Scientist: A histidine sits amid the helices that form this site on Streptomyces chorismate mutase, the target of a 91-residue minibinder.

The target sequence is: MPLDRTLDAQPDITDLRSRIDSIDTEISRLVAERRGHSHRIQRIRLDGGGPRTQLGRENEVIARYTDSLGSAGTALAHLLLTTCRGPLATAPAGTDDGDPEHRA

The starting binder is: GVKEGREYIEKNIKILKKNIDKYVEKGENAPEEEKIEYEFAKLALKMYIRQWMRYLREEGVSPEEREKEYKEIYELLTDEMKKVFDEVKNE

Predicted starting complex, target first:
């Protein structure tokens, strides 16, 4: 290994992978939080007699990701929306403690 | 409503078509970034079709009227894109 790089040494691959692991943990946590908020919004809409989701709002989210990440962002946003919407009316009863269900 | 939703998906399908056609025209000679954009465009197309079909069901559009809406979108698609549409419809 060159000694002339000790003061400007780059993080090694193990250190970079550790940083990525931390980022992936936070991404997963944020998606779960987003899903929780999404489910609460869906229940409010269904209780009010409306649809579970709104196409206009979904398309606003897609546009934001597309503006930030291009075509990869478009696909990512769609997958995120699908993940956070979930299958029809499945929220684990013990996870939300305060309001176990309002399914349409 | 449905008319506005159709116009939105048609607009986005036309944008995706440009990326898909660019790659299809060049095939294996395409630059790597165009191949990557093509793969993402196909994924986005699949997801837009799923979104549209789900939206029509949730809006209570009858099966007969949904088929008319599917035909409207289908007519905009190239042969490559129709393969994606058919795949989603048969899910």
């Amino acid at each position: 290994m060159p000694l002339d790089r000790t003061l400007d040494a780059q993080p090694d691959i193990t250190d970079l992978r550790s940083r990525i692991d931390s980022i992936d943990t936070e991404i997963s946590r944020l998606v779960a939080e987003r899903r929780g908020h999404s489910h609460r919004i869906q229940r409010i809409r269904l209780d009010g007699g409306g649809p579970r989701t709104q196409l206009g709002r979904e398309n606003e989210v897609i546009a934001r990701y597309t503006d930030s990440l291009g075509s990869a962002g478009t696909a990512l946003a769609h997958l995120l929306l699908t993940t956070c919407r979930g299958p029809l009316a499945t929220a684990p009863a013990g996870t939300d403690d305060g309001d176990p269900e309002h399914r349409a | 409503g449905v008319k506005e939703g159709r116009e939105y998906i048609e607009k986005n399908i036309k944008i995706l078509k440009k990326n898909i056609d660019k790659y299809v025209e060049k095939g294996e000679n395409a630059p790597e970034e165009e191949k990557i954009e093509y793969e993402f465009a196909k994924l986005a197309l699949k997801m837009y079709i799923r979104q549209w079909m789900r939206y029509l069901r949730e809006e209570g559009v009858s099966p007969e009227e949904r088929e008319k809406e599917y035909k409207e979108i289908y007519e905009l698609l190239t042969d490559e894109m129709k393969k994606v549409f058919d795949e989603v419809k048969n899910e």

Colleague: Every structure and outcome here is computed rather than measured. Each trial compares one mutation with the reference, the best design so far.

Scientist: What does Y to M at position 48, in the binder's second helix, do?

Colleague: It ranks lower. Y48 rests against target I62, T74 and H78, whereas the methionine variant cannot be placed reliably. A flexible chain may substitute poorly for the ring in this arrangement.

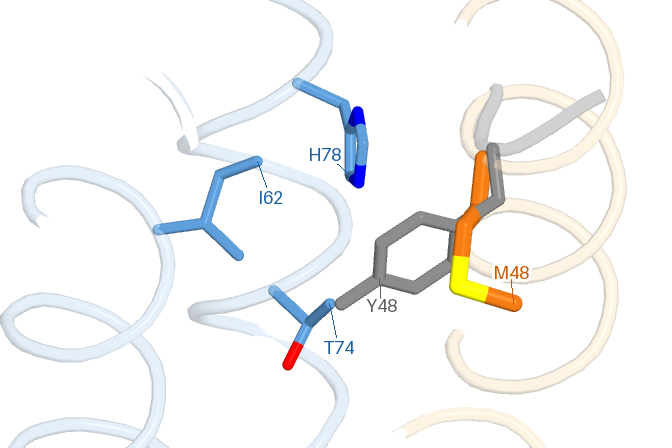
Y to M at position 48, with the old side chain gray, the new one orange and target I62, T74 and H78 blue. In every panel, a dashed line is a polar contact in that particular model; the text counts only contacts that most of the models share.

Scientist: And K to F at position 11, in the first helix?

Colleague: The ranking is about the same, so lysine stays. Neither side chain makes steady contact with the target in this pose.

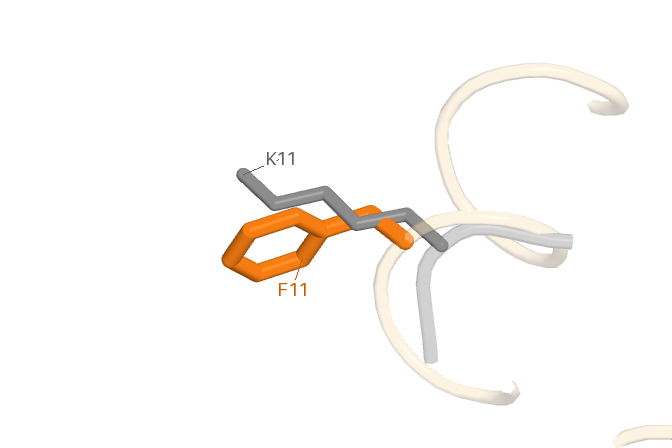
K to F at position 11, with no target residue near enough to draw.

Scientist: What about E to S at position 59, in the second helix?

Colleague: It ranks level with the reference and is set aside. Binder E59 only grazes target P51, so serine gives up little by losing that contact.

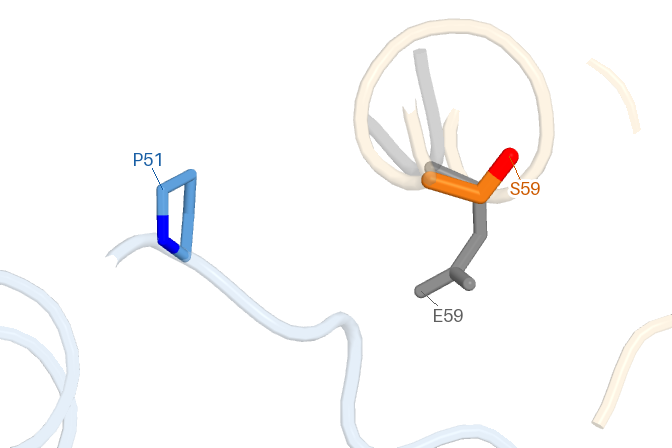
E to S at position 59, beside target P51.

Scientist: How does R to Q at position 54, on the same helix, fare?

Colleague: Lower than the reference. R54 hydrogen-bonds to target T53 and forms a salt bridge with target E58, though it also lies against the target's like-charged R85. With glutamine, the pose becomes uncertain, perhaps because a neutral side chain cannot keep that salt bridge.

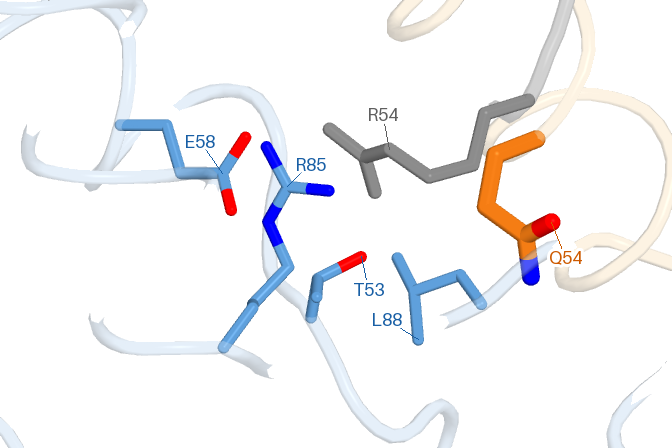
R to Q at position 54, with target T53, E58, R85 and L88.

Scientist: What happens with Y to G at position 48?

Colleague: This ranks higher and becomes the reference. Glycine gives up the ring's packing and only brushes target H78, but the pose shifts. Binder Y8 now meets target L55, and binder N12 hydrogen-bonds to target N59 and H78. Binder Q51 loses its hydrogen bond to target N59, and binder R54 its salt bridge. Removing the side chain may permit a fit that both tyrosine and methionine obstruct.

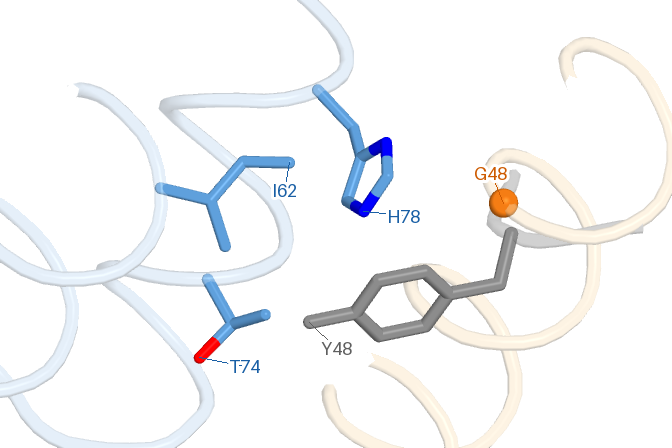
Y to G at position 48, with target I62, T74 and H78.

Scientist: And F to L at position 40, in the second helix?

Colleague: That mutation ranks lower. F40 covers target S71, A72 and A75, while leucine reaches only the alanines. A broad ring probably suits this patch of small side chains better.

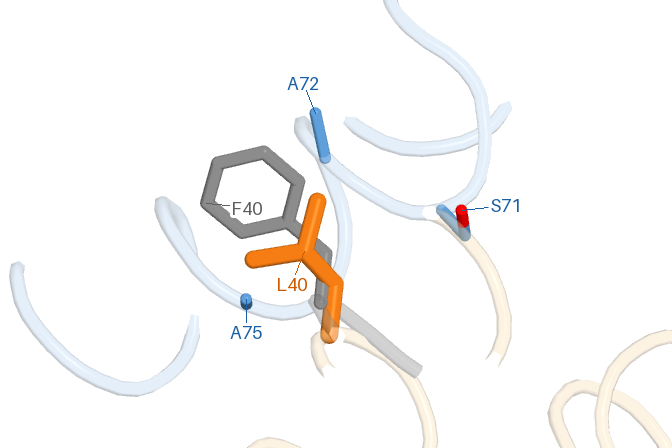
F to L at position 40, with target S71, A72 and A75.

Scientist: What does Y to T at position 8, in the first helix, do?

Colleague: It ranks far lower. Y8 lies against target L55 and N59, and with threonine no dependable pose emerges. The short, branched side chain probably cannot span that surface.

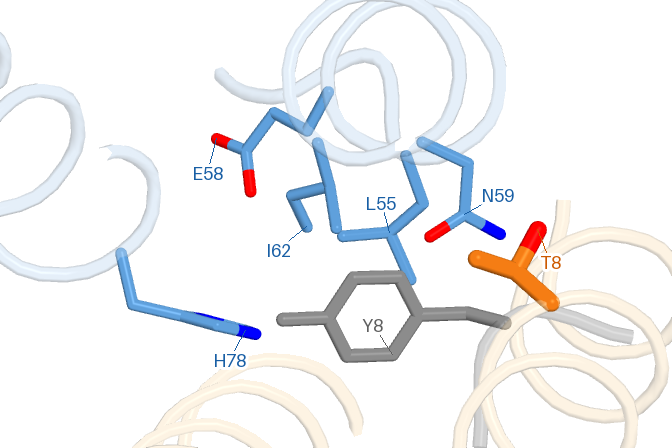
Y to T at position 8, laid onto the earlier design's pose, with target L55, E58, N59, I62 and H78.

Scientist: How about E to V at position 37, in the second helix?

Colleague: Far lower too. E37 has a backbone hydrogen bond with target S71, and the valine variant has no reliable placement. That contact alone hardly explains so large a drop, though valine lacks a polar side chain and is less suited to helices.

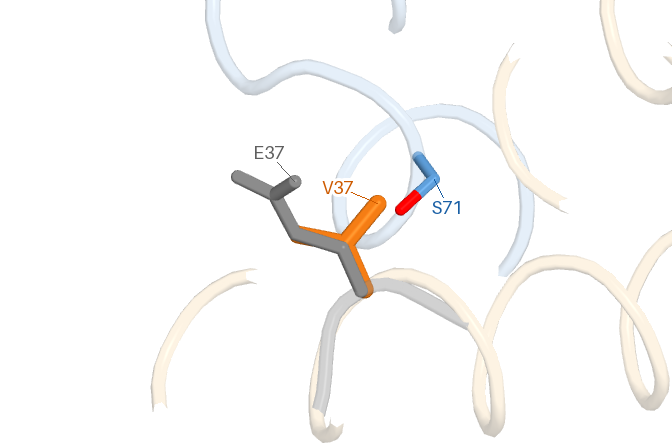
E to V at position 37, laid onto the earlier design's pose, with target S71.

Scientist: And Y to I at position 8?

Colleague: The design ranks far lower. Where tyrosine meets target L55 and N59, isoleucine leaves the whole pose in doubt. Hydrophobicity alone seems insufficient here.

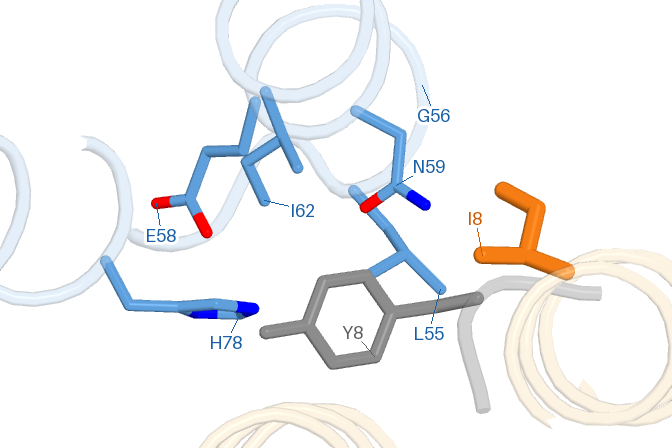
Y to I at position 8, with target residues including L55, N59 and I62.

Scientist: What does K to F at position 11 do on the present reference?

Colleague: Now it ranks higher, and it is carried forward. In the shifted pose, K11 already touches target N59. Phenylalanine keeps that contact and adds target A63, plausibly burying more nonpolar surface. The same mutation makes no difference in the starting pose, so its value appears to depend on how the binder sits.

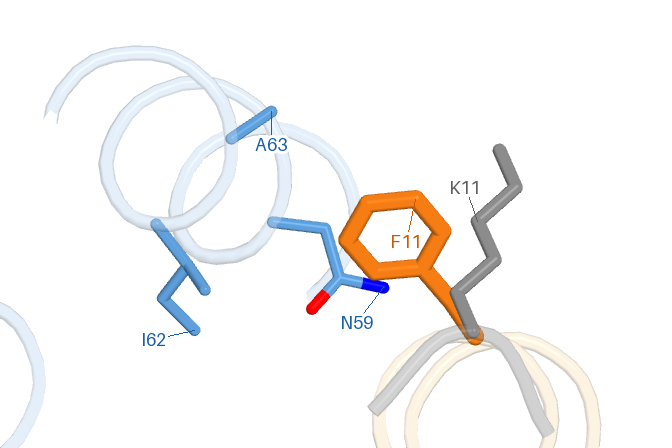
K to F at position 11, with target N59, I62 and A63.

Scientist: What about N to P at position 19, in the first helix?

Colleague: Proline ranks higher and joins the reference. N19 hydrogen-bonds to target S71, which P19 merely skims. The contacts do not explain the gain, and proline usually strains a helix.

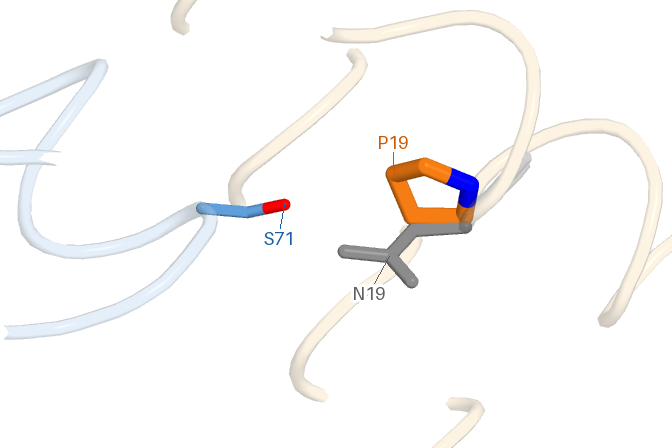
N to P at position 19, beside target S71.

Scientist: And R to N at position 54?

Colleague: The ranking hardly moves, so arginine stays. R54 now hydrogen-bonds to the backbone of target G86, but sits near the target's positive R52 and R85. Asparagine makes no lasting contact. Binder E37 also loses its packing against target S71, and binder Q51 its hydrogen bond to target E58. Relief from repulsion may offset these losses, and unlike in the glutamine trial, there is no salt bridge to lose.

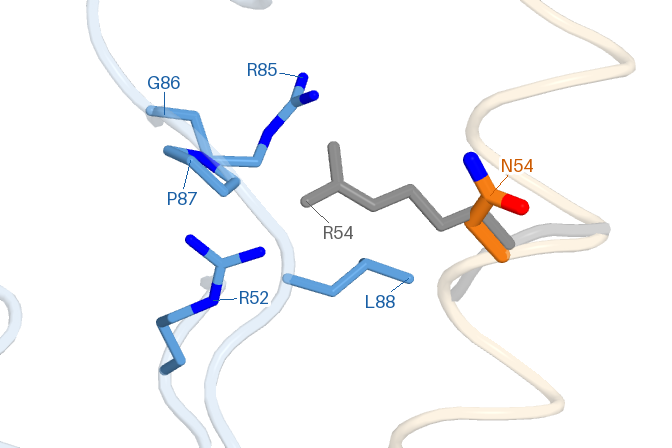
R to N at position 54, with target R52, R85, G86, P87 and L88.

Scientist: How does T to N at position 78, in a binder loop, fare?

Colleague: It ranks about even and is not kept. Neither residue engages the target consistently.

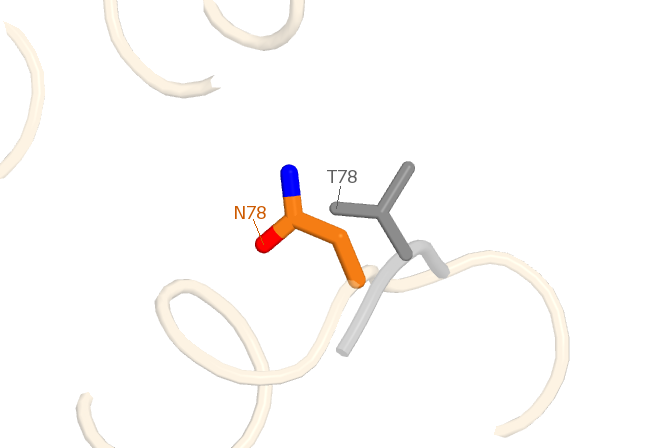
T to N at position 78, with no target residue near enough to draw.

Scientist: What happens with Y to Q at position 8?

Colleague: This trial ranks far lower. Glutamine still touches target L55 and adds a hydrogen bond to target E58, while binder F11 gains target I62. However, target N59 loses both the packing from position 8 and its hydrogen bond with binder N12. The new contacts apparently cannot replace the ring.

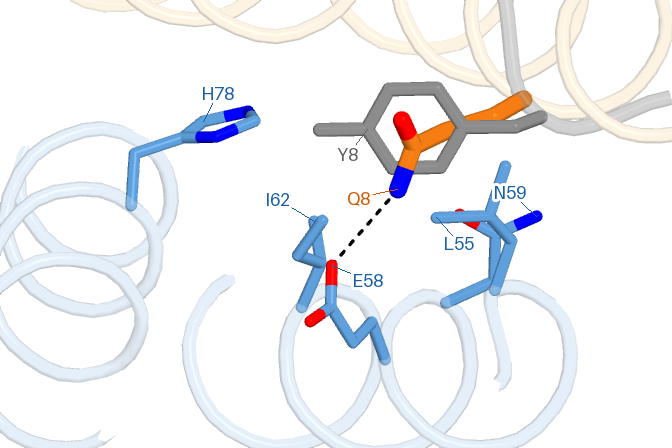
Y to Q at position 8, with target L55, E58, N59, I62 and H78.

Scientist: And Y to F at position 8?

Colleague: Essentially a tie, so tyrosine remains. Phenylalanine meets the same target residues, L55 and N59. Taken with threonine, isoleucine and glutamine, this suggests that the aromatic ring matters and the hydroxyl is dispensable.

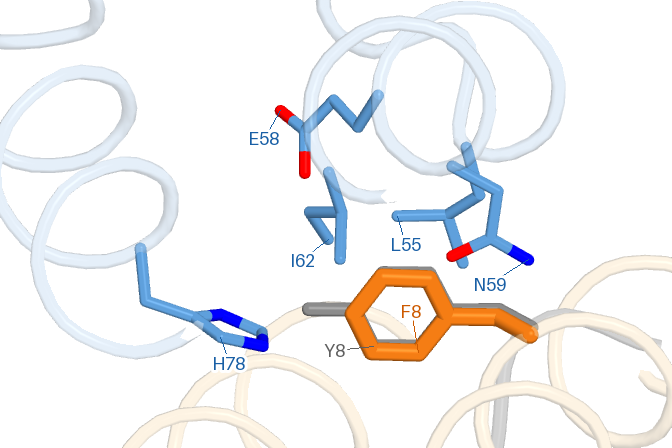
Y to F at position 8, with target L55, E58, N59, I62 and H78.

Scientist: What about Q to H at position 51, in the second helix?

Colleague: The two rank alike, and glutamine is retained. Each hydrogen-bonds to target E58 and R85 and leans against that arginine. Both can donate and accept hydrogen bonds, which probably suits these oppositely charged partners.

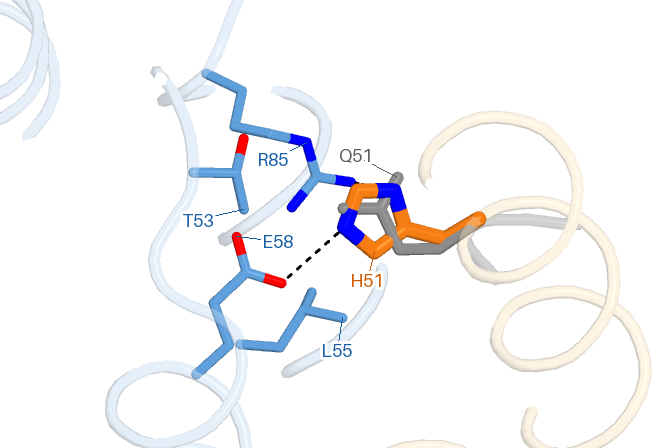
Q to H at position 51, with target T53, L55, E58 and R85.

Scientist: How does R to W at position 54 fare?

Colleague: It ranks lower. Tryptophan loses the hydrogen bond to target G86 and only brushes target R52 and T53. Asparagine gives up the same bond and charge without penalty, so the bulky ring may be the difficulty among these loops.

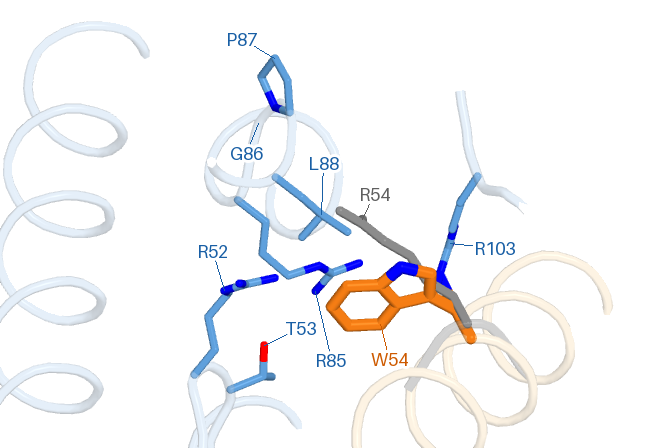
R to W at position 54, with target residues including R52, T53, R85 and G86.

Scientist: Which design is best overall?

Colleague: The one combining Y to G at position 48, K to F at position 11 and N to P at position 19. It ranks far higher than the start, and its interface is predicted with confidence.

Its sequence is: GVKEGREYIEFNIKILKKPIDKYVEKGENAPEEEKIEYEFAKLALKMGIRQWMRYLREEGVSPEEREKEYKEIYELLTDEMKKVFDEVKNE

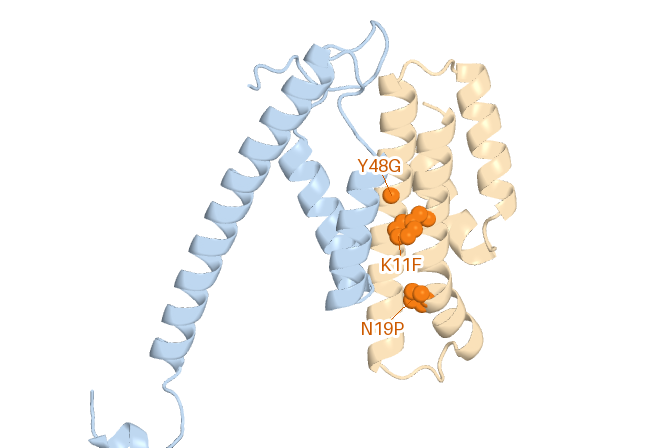
The final complex, with the target pale blue, the binder pale orange and side chains that differ from the start as orange spheres.

Scientist: So what does this target want from a binder?

Colleague: On the binder's first helix, the predictions favor aromatic rings at positions 8 and 11, covering target L55, N59 and A63. Alongside them, binder N12 hydrogen-bonds to target N59 and H78, and binder L16 meets target T74. Proline is favored at 19, for unclear reasons.

On the second helix, they favor glycine at 48 and phenylalanine at 40, with binder L43, A44 and M47 supplying nonpolar contact around target A75. Polar residues complete the modelled interface: binder E37 bonds to target S71, glutamine or histidine at 51 links target E58 and R85, and the binder's own E58 pairs with target R52. Position 54 accepts arginine or asparagine in this pose.

The predictions argue against losing the ring at 8, and against valine at 37, leucine at 40, methionine at 48 and tryptophan at 54.